# Fitting an antibody to an archaeal DUF4382 protein

The surface this antibody Fv covers combines proline-rich loops with short strands, mixing nonpolar patches, exposed backbone and a few charges. It belongs to an archaeal DUF4382 domain-containing protein.

Target: MRPENVTLTSLVMNISSVRVHRTGALNLTGEWITLNDTPRTLDIFQLNSITQLSSRSLPEGTINVVRIDVASVTANGSVNLIVPPGHLQAEPNAQVIGGMTTSIVVMPHVVCTGNGKFLLTPDLTASSMTSKD

Starting design: VH: DVQLQESGPSLVKPSQTLSLTCSVTGDSITSDGWSWIRKFPGNRLEYMGFVSYDGVTEYNPSLKSRISITRDTSKNQYYLDLNSVTTEDTATYYCANFNLRYWGQGTLVTVSA VL: DIVLTQSPATLSVTPGNSVSLSCRASQSISNRLHWYQQKSHESPRLLIKYASTLYSGIPSRFSGSGSGTDFTLSINSVETEDFGMYFCQQSEMLPFTFGGGTKLEIK

Computed backbone of the complex, before any changes:
């Protein structure tokens, strides 16, 4: 049995929350901030453009971690994927600057197991940009 | 910061079971997946397998009849058992998180009569 | 299993010069190739993930390129702390596999 003979046509993620870790300018060890804890369901293969997961005003500082907590991931309508840590994560080190909008765009990665199973790696690829409000 | 440390015997006799412990500090083992990797003499690295945050395991097929990865969430530890070892299992064994960002220091296990 | 072949096996360089290390996969692994450094008496350290993404805290003199079967790690202006072993690792399929390594040493 070979997983490379299986074509992925859908990848449905049930997201339970989006959180960020922020470090401030003064004597902060950092804090986790929940951007959104309303469950969302997205089919990654049905997105035509960047889809916004969350947006929130934050104090100035550095976003050093973005974490997406995942309740489940299903491929092709029926195959449950393993998400080994139970979340996806990126380390963008993006700056939050007053009067500006910082956008962080993330992308997930799928791995074949070689026995017909799939898993989703916890690493997200991230890019960021800052623009005027 | 997440830290990992391997522990266990440095010498194991052929046909016995090699048993190692990875102690994790700085985060709960239920917050990540956890791997075992070994490095043979001559610098060849081999991925052995992982256990997920909720206890699901996947093993390298070359080892699947001999390997077991388990965990104890109350001790924040996970374990490697490798059965029926031979001298070919002599290697430095590393624990690491699933995506191989955080590694233990490694422990040399020699299989010798 | 996917075989990763690294070349050269040993690369001698004078500090300040630039080098490139090669990793070739036995089949396409798209961008699922990662680079690690291992210095004497240390654990492996991730440098580059997904062929070209610099890991947090890694100096910008490190960069990666390639897709499919041919991948390159580049070090611009090698520093003395860069000497050691370099491994590529694929995450396209389990079991994950590593290349045989390139030793970077002082010329």
């Amino acid at each position: 049995m070979r997983p490379e003979n299986v074509t992925l046509t859908s990848l449905v993620m049930n997201i339970s929350s989006v959180r960020v870790h922020r470090t401030g300018a003064l004597n902060l060890t950092g804090e986790w901030i929940t951007l959104n804890d309303t469950p969302r369901t997205l089919d990654i293969f049905q997105l035509n453009s960047i889809t916004q997961l969350s947006s929130r005003s934050l104090p100035e500082g550095t976003i050093n971690v973005v974490r997406i907590d995942v309740a489940s991931v299903t491929a092709n309508g029926s195959v449950n994927l393993i998400v080994p840590p139970g979340h996806l994560q990126a380390e963008p080190n993006a700056q939050v600057i007053g009067g500006m909008t910082t956008s962080i765009v993330v992308m997930p990665h799928v791995v074949c197991t070689g026995n017909g199973k799939f898993l989703l790696t916890p690493d997200l690829t991230a890019s960021s940009m800052t623009s005027k409000d | 910061d997440v830290q990992l440390q391997e522990s266990g015997p440095s010498l194991v006799k052929p046909s016995q079971t090699l048993s190692l412990t990875c102690s994790v500090t700085g985060d709960s083992i239920t917050s990540d997946g956890w791997s075992w990797i070994r490095k043979f003499p001559g610098n060849r690295l081999e991925y052995m397998g992982f256990v997920s945050y909720d206890g699901v395991t996947e093993y390298n097929p070359s080892l699947k009849s001999r390997i077991s990865i388990t965990r104890d969430t109350s001790k924040n530890q996970y374990y490697l058992d490798l059965n029926s070892v031979t001298t070919e299992d002599t290697a430095t064994y590393y624990c690491a998180n699933f995506n191989l960002r955080y590694w233990g220091q490694g422990t040399l296990v020699t299989v010798s009569a | 299993d996917i075989v990763l072949t690294q070349s050269p096996a040993t690369l001698s360089v004078t500090p300040g010069n630039s080098v490139s290390l090669s990793c070739r996969a036995s089949q396409s692994i798209s961008n699922r190739l990662h680079w690690y450094q291992q210095k004497s008496h240390e654990s492996p350290r991730l440098l580059i993930k997904y062929a070209s993404t610099l890991y947090s805290g890694i100096p910008s003199r490190f960069s990666g390129s390639g897709s499919g079967t041919d991948f390159t790690l580049s070090i611009n202006s090698v520093e003395t702390e860069d000497f050691g072993m370099y491994f590529c690792q694929q995450s396209e399929m389990l079991p994950f596999t590593f290349g045989g390594g390139t030793k970077l040493e002082i010329k």

Numbering runs sequentially along each chain. All structures and binding effects here are computed, not measured.

## 1. Heavy-chain p.Asp32Leu / light-chain p.Ser56Thr

Asp32 rests against target Pro85, while Ser56 has no steady partner. What happens when a charge beside proline turns nonpolar?

Prediction: The mutant ranks far below the starting design. It has no reliable modelled placement, so contacts cannot explain the loss.

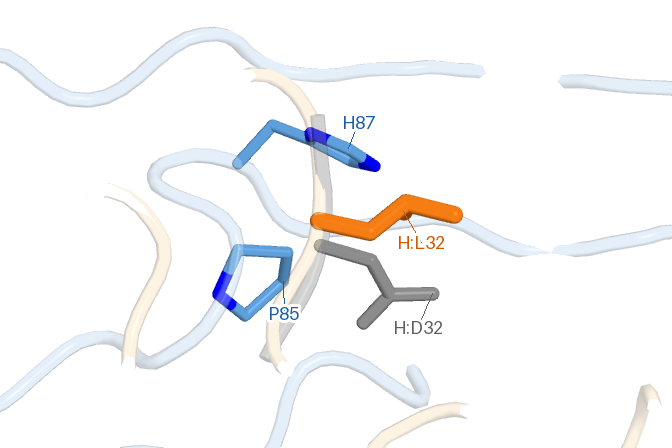
Heavy-chain p.Asp32Leu near target Pro85 and His87, with the old side chain gray, the new orange and target residues blue. Each close-up shows one of several predicted models, with close polar atoms joined by dashes; the discussion ignores those that don't recur across predictions.

## 2. Light-chain p.Met93Gln/p.Leu94Tyr

Met93 grazes the target. Leu94 contacts target Thr113 and Leu119 and shares a backbone hydrogen bond with Cys112. Do more polar residues suit this loop?

Prediction: Binding is predicted to improve, making this the running best. Tyr94 keeps Cys112 and Thr113 but leaves Leu119, and Gln93 stays peripheral. Light-chain Tyr50 gains a hydrogen bond to target Asp123's backbone, which may help.

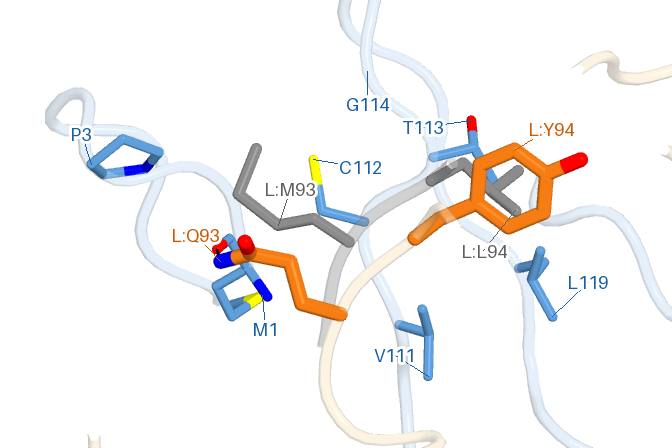
Light-chain p.Met93Gln/p.Leu94Tyr near target Cys112, Thr113 and Leu119.

## 3. Heavy-chain p.Ser52Thr/p.Phe98Met

Both original residues touch target Pro84, and Phe98 also reaches Leu119 and Pro122. Can similar side chains substitute?

Prediction: A large predicted loss follows, with no dependable pose. Flexible methionine may replace the flat ring poorly, or branched threonine may crowd the proline.

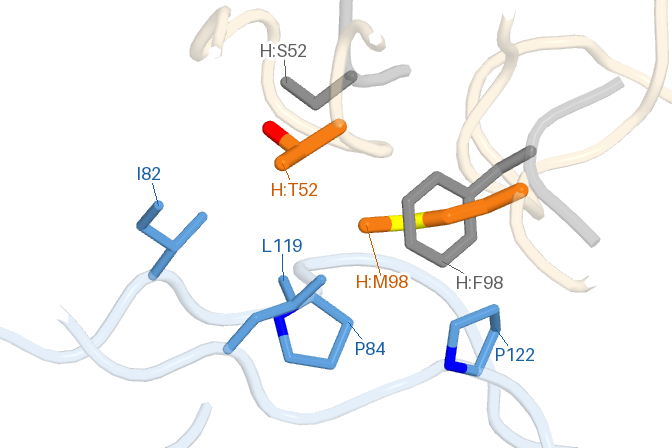
Heavy-chain p.Ser52Thr/p.Phe98Met near target Pro84, Leu119 and Pro122.

## 4. Heavy-chain p.Asp32Leu / light-chain p.Ser91Val

Asp32 now only brushes target Pro84 and Pro85, and Ser91 skims His109, Val111 and Thr121. How does leucine fare in new company?

Prediction: The rank is essentially unchanged. Both replacements remain marginal, so Leu32 appears tolerable in this setting.

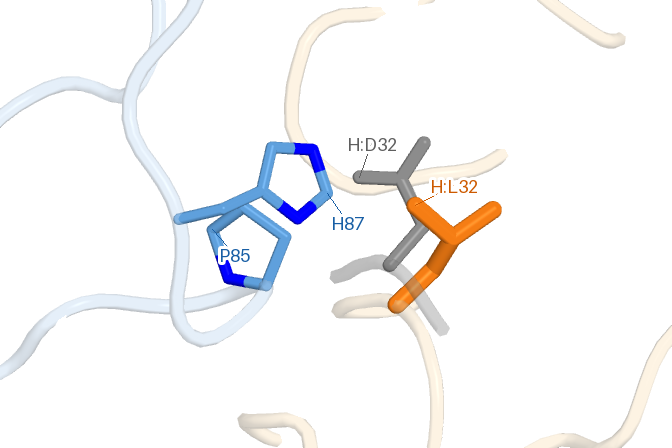
Heavy-chain p.Asp32Leu near target Pro85 and His87.

## 5. Light-chain p.Arg32Trp/p.Tyr50Arg

Arg32 touches and hydrogen-bonds to target His109, as Tyr50 does with Asp123. What if charge and ring trade places?

Prediction: This mutant is more likely to bind, by the model, and becomes the running best. Trp32 retains the His109 bond and spreads onto Asp123 and Thr125, while Arg50 forms a salt bridge with Asp123. Broader coverage, charge pairing or both could be responsible.

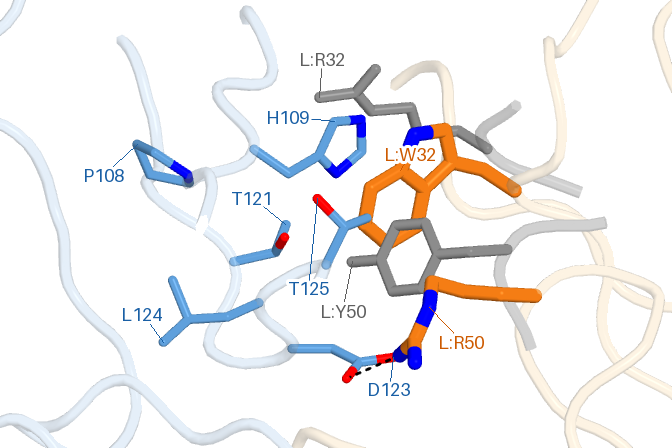
Light-chain p.Arg32Trp/p.Tyr50Arg near target His109, Asp123 and Thr125.

## 6. Heavy-chain p.Ser31Asp / light-chain p.Tyr94Val/p.Phe96Tyr

Tyr94 lies against target Thr113. Ser31 grazes Pro85 and His87, and Phe96 grazes Val111 and Leu119. Does reshaping these contacts matter?

Prediction: The model finds little difference. Val94 makes backbone bonds with target Cys112 and Gly114, and the heavy chain gains contacts nearby. Losing the light-chain Arg50 salt bridge may offset this.

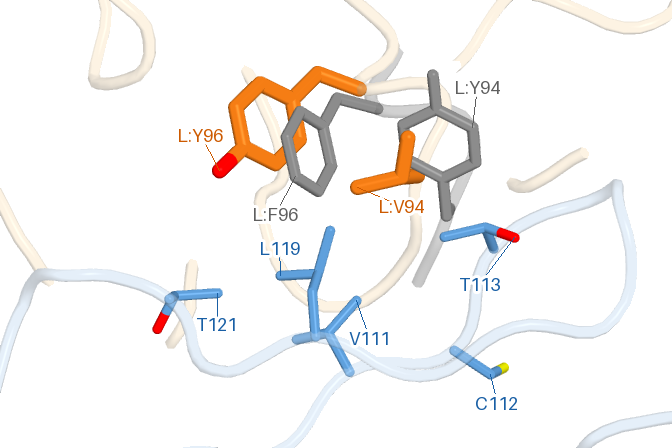
Light-chain p.Tyr94Val/p.Phe96Tyr near target Cys112, Thr113 and Leu119.

## 7. Heavy-chain p.Tyr53His / light-chain p.Tyr94Val

Tyr53 covers target Pro84 through Gly86 and bonds backbone to backbone with Pro84, while Tyr94 meets Thr113. What do smaller residues do here?

Prediction: Predicted binding holds level. His53 preserves those contacts, suggesting another ring can serve. Val94 again bonds to target Cys112 and Gly114.

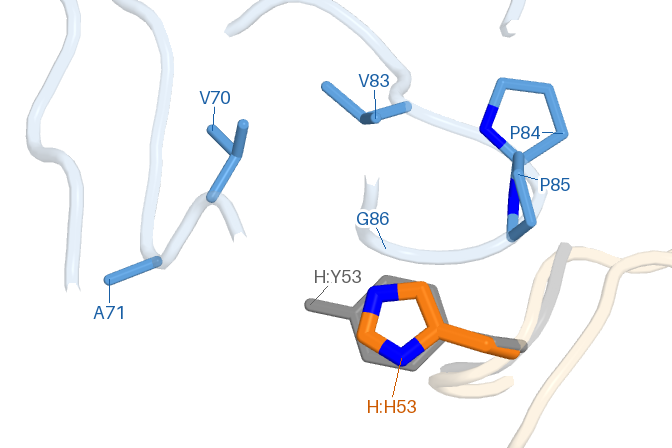
Heavy-chain p.Tyr53His near target Pro84, Pro85 and Gly86.

## 8. Light-chain p.Trp32Asn/p.Arg50Tyr

Trp32 spans target His109, Asp123 and Thr125, and Arg50 pairs with Asp123. Can the ring work from position 50?

Prediction: The pair is predicted to impair binding. Tyr50 touches His109 and Asp123, but Asn32 has no steady contact and light-chain Glu92 loses its His109 bond. Asparagine is probably too small to replace tryptophan, though the salt bridge also goes.

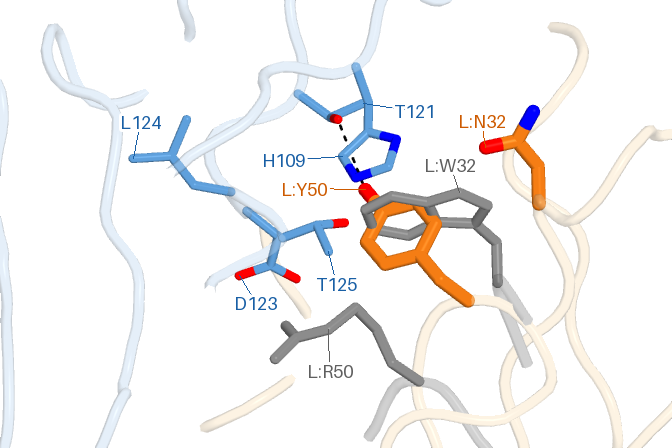
Light-chain p.Trp32Asn/p.Arg50Tyr near target His109, Asp123 and Thr125.

## 9. Heavy-chain p.Ser31Tyr/p.Phe98Asn / light-chain p.Ser91Arg

Both serines make only glancing contact, whereas Phe98 sits among target Pro84, Leu119 and Pro122. Can bulk move from the center to the edges?

Prediction: The mutant ranks much lower, and its placement is uncertain. Both mutants replacing Phe98 fare badly, suggesting this nonpolar patch prefers the ring, although neither isolates it.

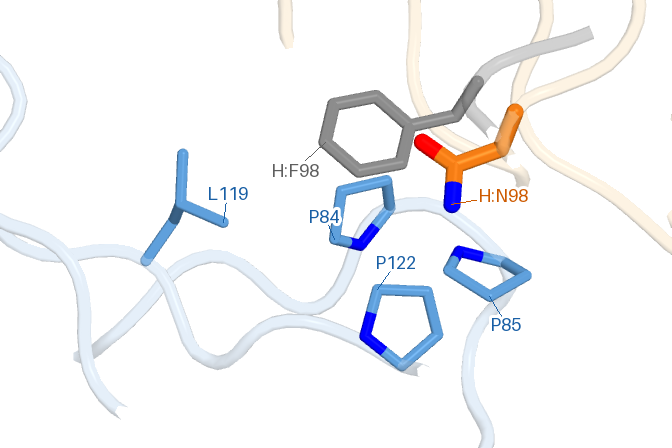
Heavy-chain p.Phe98Asn near target Pro84, Leu119 and Pro122.

## 10. Heavy-chain p.Asp32Pro/p.Glu58Leu / light-chain p.Glu92Tyr

Asp32 skims target Pro84 and Pro85. Glu58 touches Ile82 and Thr113 and forms a salt bridge with Lys117, while Glu92 hydrogen-bonds to His109. What follows removing three acids?

Prediction: Binding becomes far less likely, by the model, which settles on no clear pose. Lost polar partners or a proline-distorted loop could be the cause.

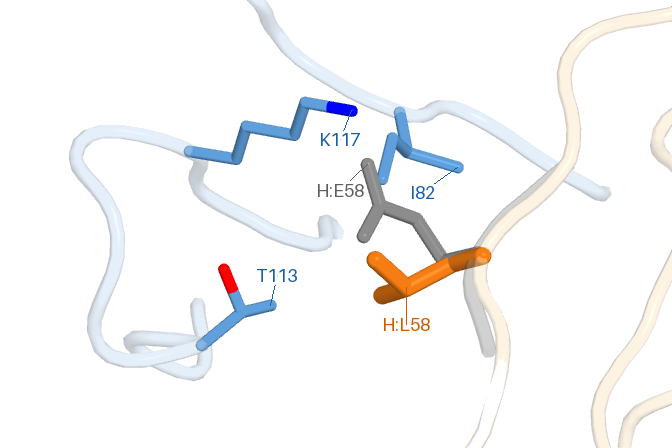
Heavy-chain p.Glu58Leu near target Ile82, Thr113 and Lys117.

## 11. Heavy-chain p.Asp32Asn/p.Tyr53Glu

Asp32 borders the target's Pro84–Gly86 loop, which Tyr53 covers. What does shifting the negative charge do?

Prediction: The result is a predicted loss, although the same residues stay in contact. Glutamate may suit this uncharged loop less well than a ring does.

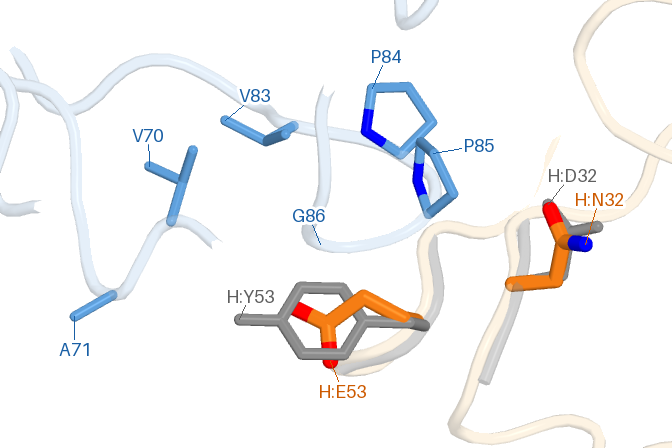
Heavy-chain p.Asp32Asn/p.Tyr53Glu near target Pro84, Pro85 and Gly86.

## 12. Heavy-chain p.Asp32Asn/p.Glu58Asp / light-chain p.Tyr94Val

Asp32 remains peripheral, Glu58 pairs with target Lys117, and both Glu58 and Tyr94 touch Thr113. What comes of trimming these two neighbors?

Prediction: The mutant ranks higher and becomes the running best, despite losing the heavy-chain Glu58 and light-chain Arg50 salt bridges. Asp58 hydrogen-bonds to target Thr113 and Asn115. Backbone bonds join heavy-chain Thr57 to Lys117, heavy-chain Tyr59 to Asn115, and light-chain Val94 to Cys112 and Gly114. Shorter side chains may let this target loop approach, but no mutation earns sole credit.

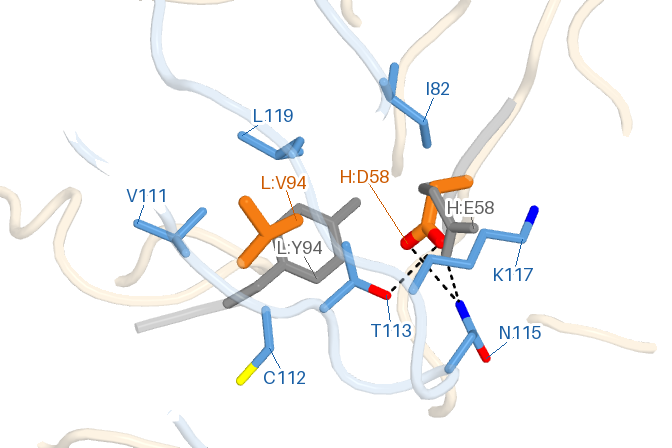
Heavy-chain p.Glu58Asp / light-chain p.Tyr94Val near target Cys112, Thr113, Asn115 and Lys117.

## 13. Heavy-chain p.Asn32Asp/p.Asp58Asn/p.Tyr59Pro

Asn32 brushes target Pro84 and Pro85, Asp58 bonds to Thr113 and Asn115, and Tyr59's backbone bonds to Asn115. How adaptable is this network?

Prediction: Modelled binding drops sharply. Pro59 loses contact, Asn58 bonds only to Asn115, and heavy-chain Thr57 releases target Lys117. Proline, which restricts the backbone and lacks an amide hydrogen, is a plausible culprit.

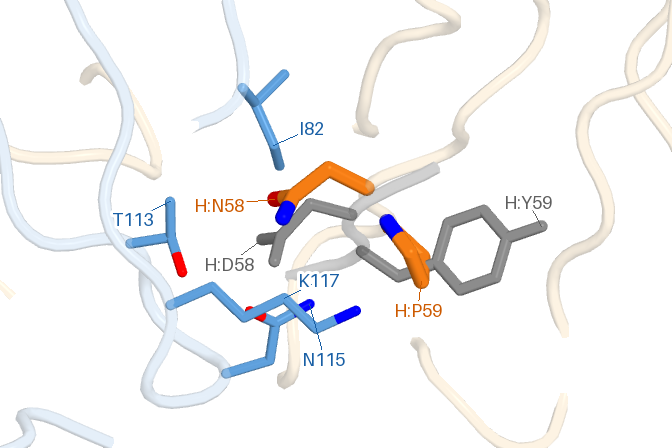
Heavy-chain p.Asp58Asn/p.Tyr59Pro near target Thr113, Asn115 and Lys117.

## 14. Heavy-chain p.Tyr53Phe / light-chain p.Arg50Leu

Tyr53 lies over target Pro85 and Gly86, and Arg50 now merely grazes Asp123 through Thr125. Do their polar tips matter?

Prediction: The two designs rank about equally. Phe53 covers the same loop and Leu50 stays marginal, so hydroxyl and charge both seem dispensable here.

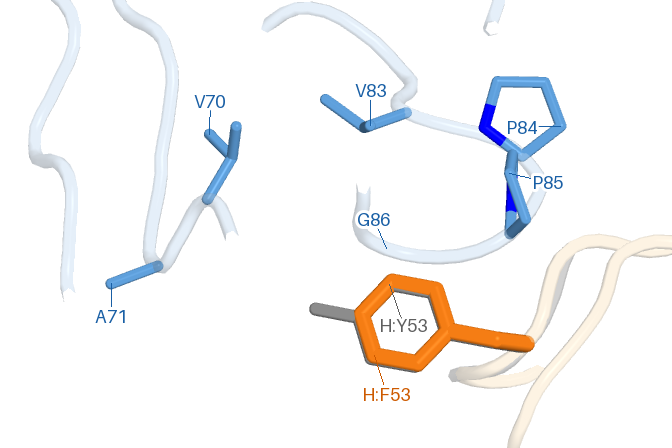
Heavy-chain p.Tyr53Phe near target Pro84, Pro85 and Gly86.

## 15. Heavy-chain p.Trp34Val / light-chain p.Gln93Glu/p.Val94Leu

Trp34 has no steady target contact, Gln93 has only faint ones, and Val94 bonds to target Cys112 and Gly114. How does the interface respond?

Prediction: The predicted loss is large. Leu94 reaches target Leu119 but lacks the Gly114 bond, and heavy-chain Gly33 loses its backbone bond to target Pro84. Trp34 may support that neighboring glycine from within the antibody.

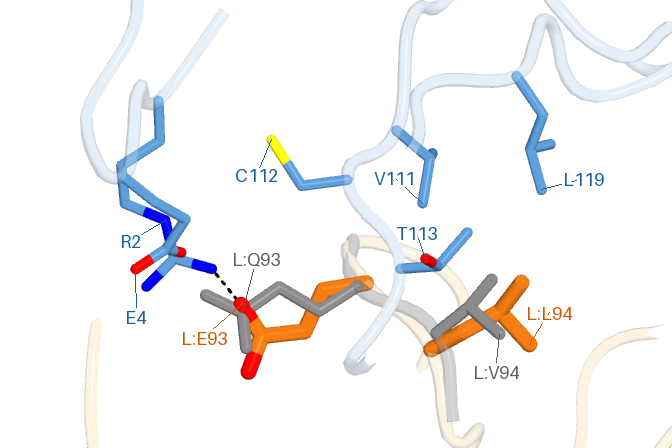
Light-chain p.Gln93Glu/p.Val94Leu near target Cys112, Thr113 and Leu119.

## What this target wants

Mutant 12 is the overall best, ranking far above the start with a confidently modelled interface. It carries heavy-chain p.Asp32Asn/p.Glu58Asp and light-chain p.Arg32Trp/p.Tyr50Arg/p.Met93Gln/p.Leu94Val.

Final design: VH: DVQLQESGPSLVKPSQTLSLTCSVTGDSITSNGWSWIRKFPGNRLEYMGFVSYDGVTDYNPSLKSRISITRDTSKNQYYLDLNSVTTEDTATYYCANFNLRYWGQGTLVTVSA VL: DIVLTQSPATLSVTPGNSVSLSCRASQSISNWLHWYQQKSHESPRLLIKRASTLYSGIPSRFSGSGSGTDFTLSINSVETEDFGMYFCQQSEQVPFTFGGGTKLEIK

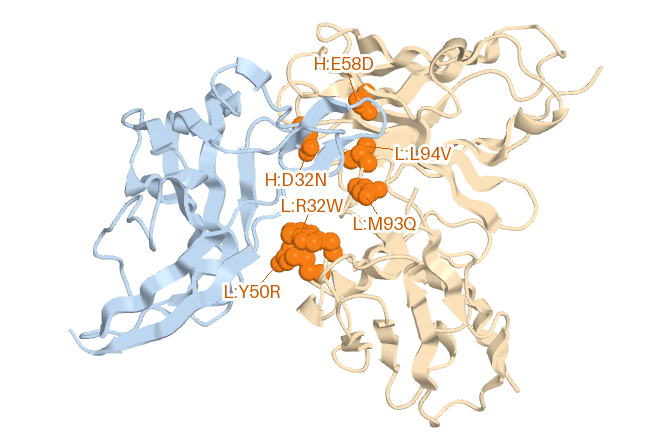
The final complex, with the target pale blue, the binder pale orange and side chains differing from the start as orange spheres.

The predictions favor rings against the target's prolines: heavy-chain Phe50 and Phe98 around Pro84 and Leu119, and tyrosine, phenylalanine or histidine at heavy-chain 53. Along target Cys112–Lys117, they favor short heavy-chain Asp58 and light-chain Val94 together, amid backbone hydrogen bonds.

Target His109 suits light-chain Trp32 and Glu92. Heavy-chain Arg101 and light-chain Lys49 supply opposite charges for target Asp123 and Glu91, while light-chain 50 need not be charged.

Judging from combined mutations, the predictions argue against replacing heavy-chain Phe98 or Trp34, shrinking light-chain Trp32, and placing glutamate at heavy-chain 53, leucine at 58 or proline at 59.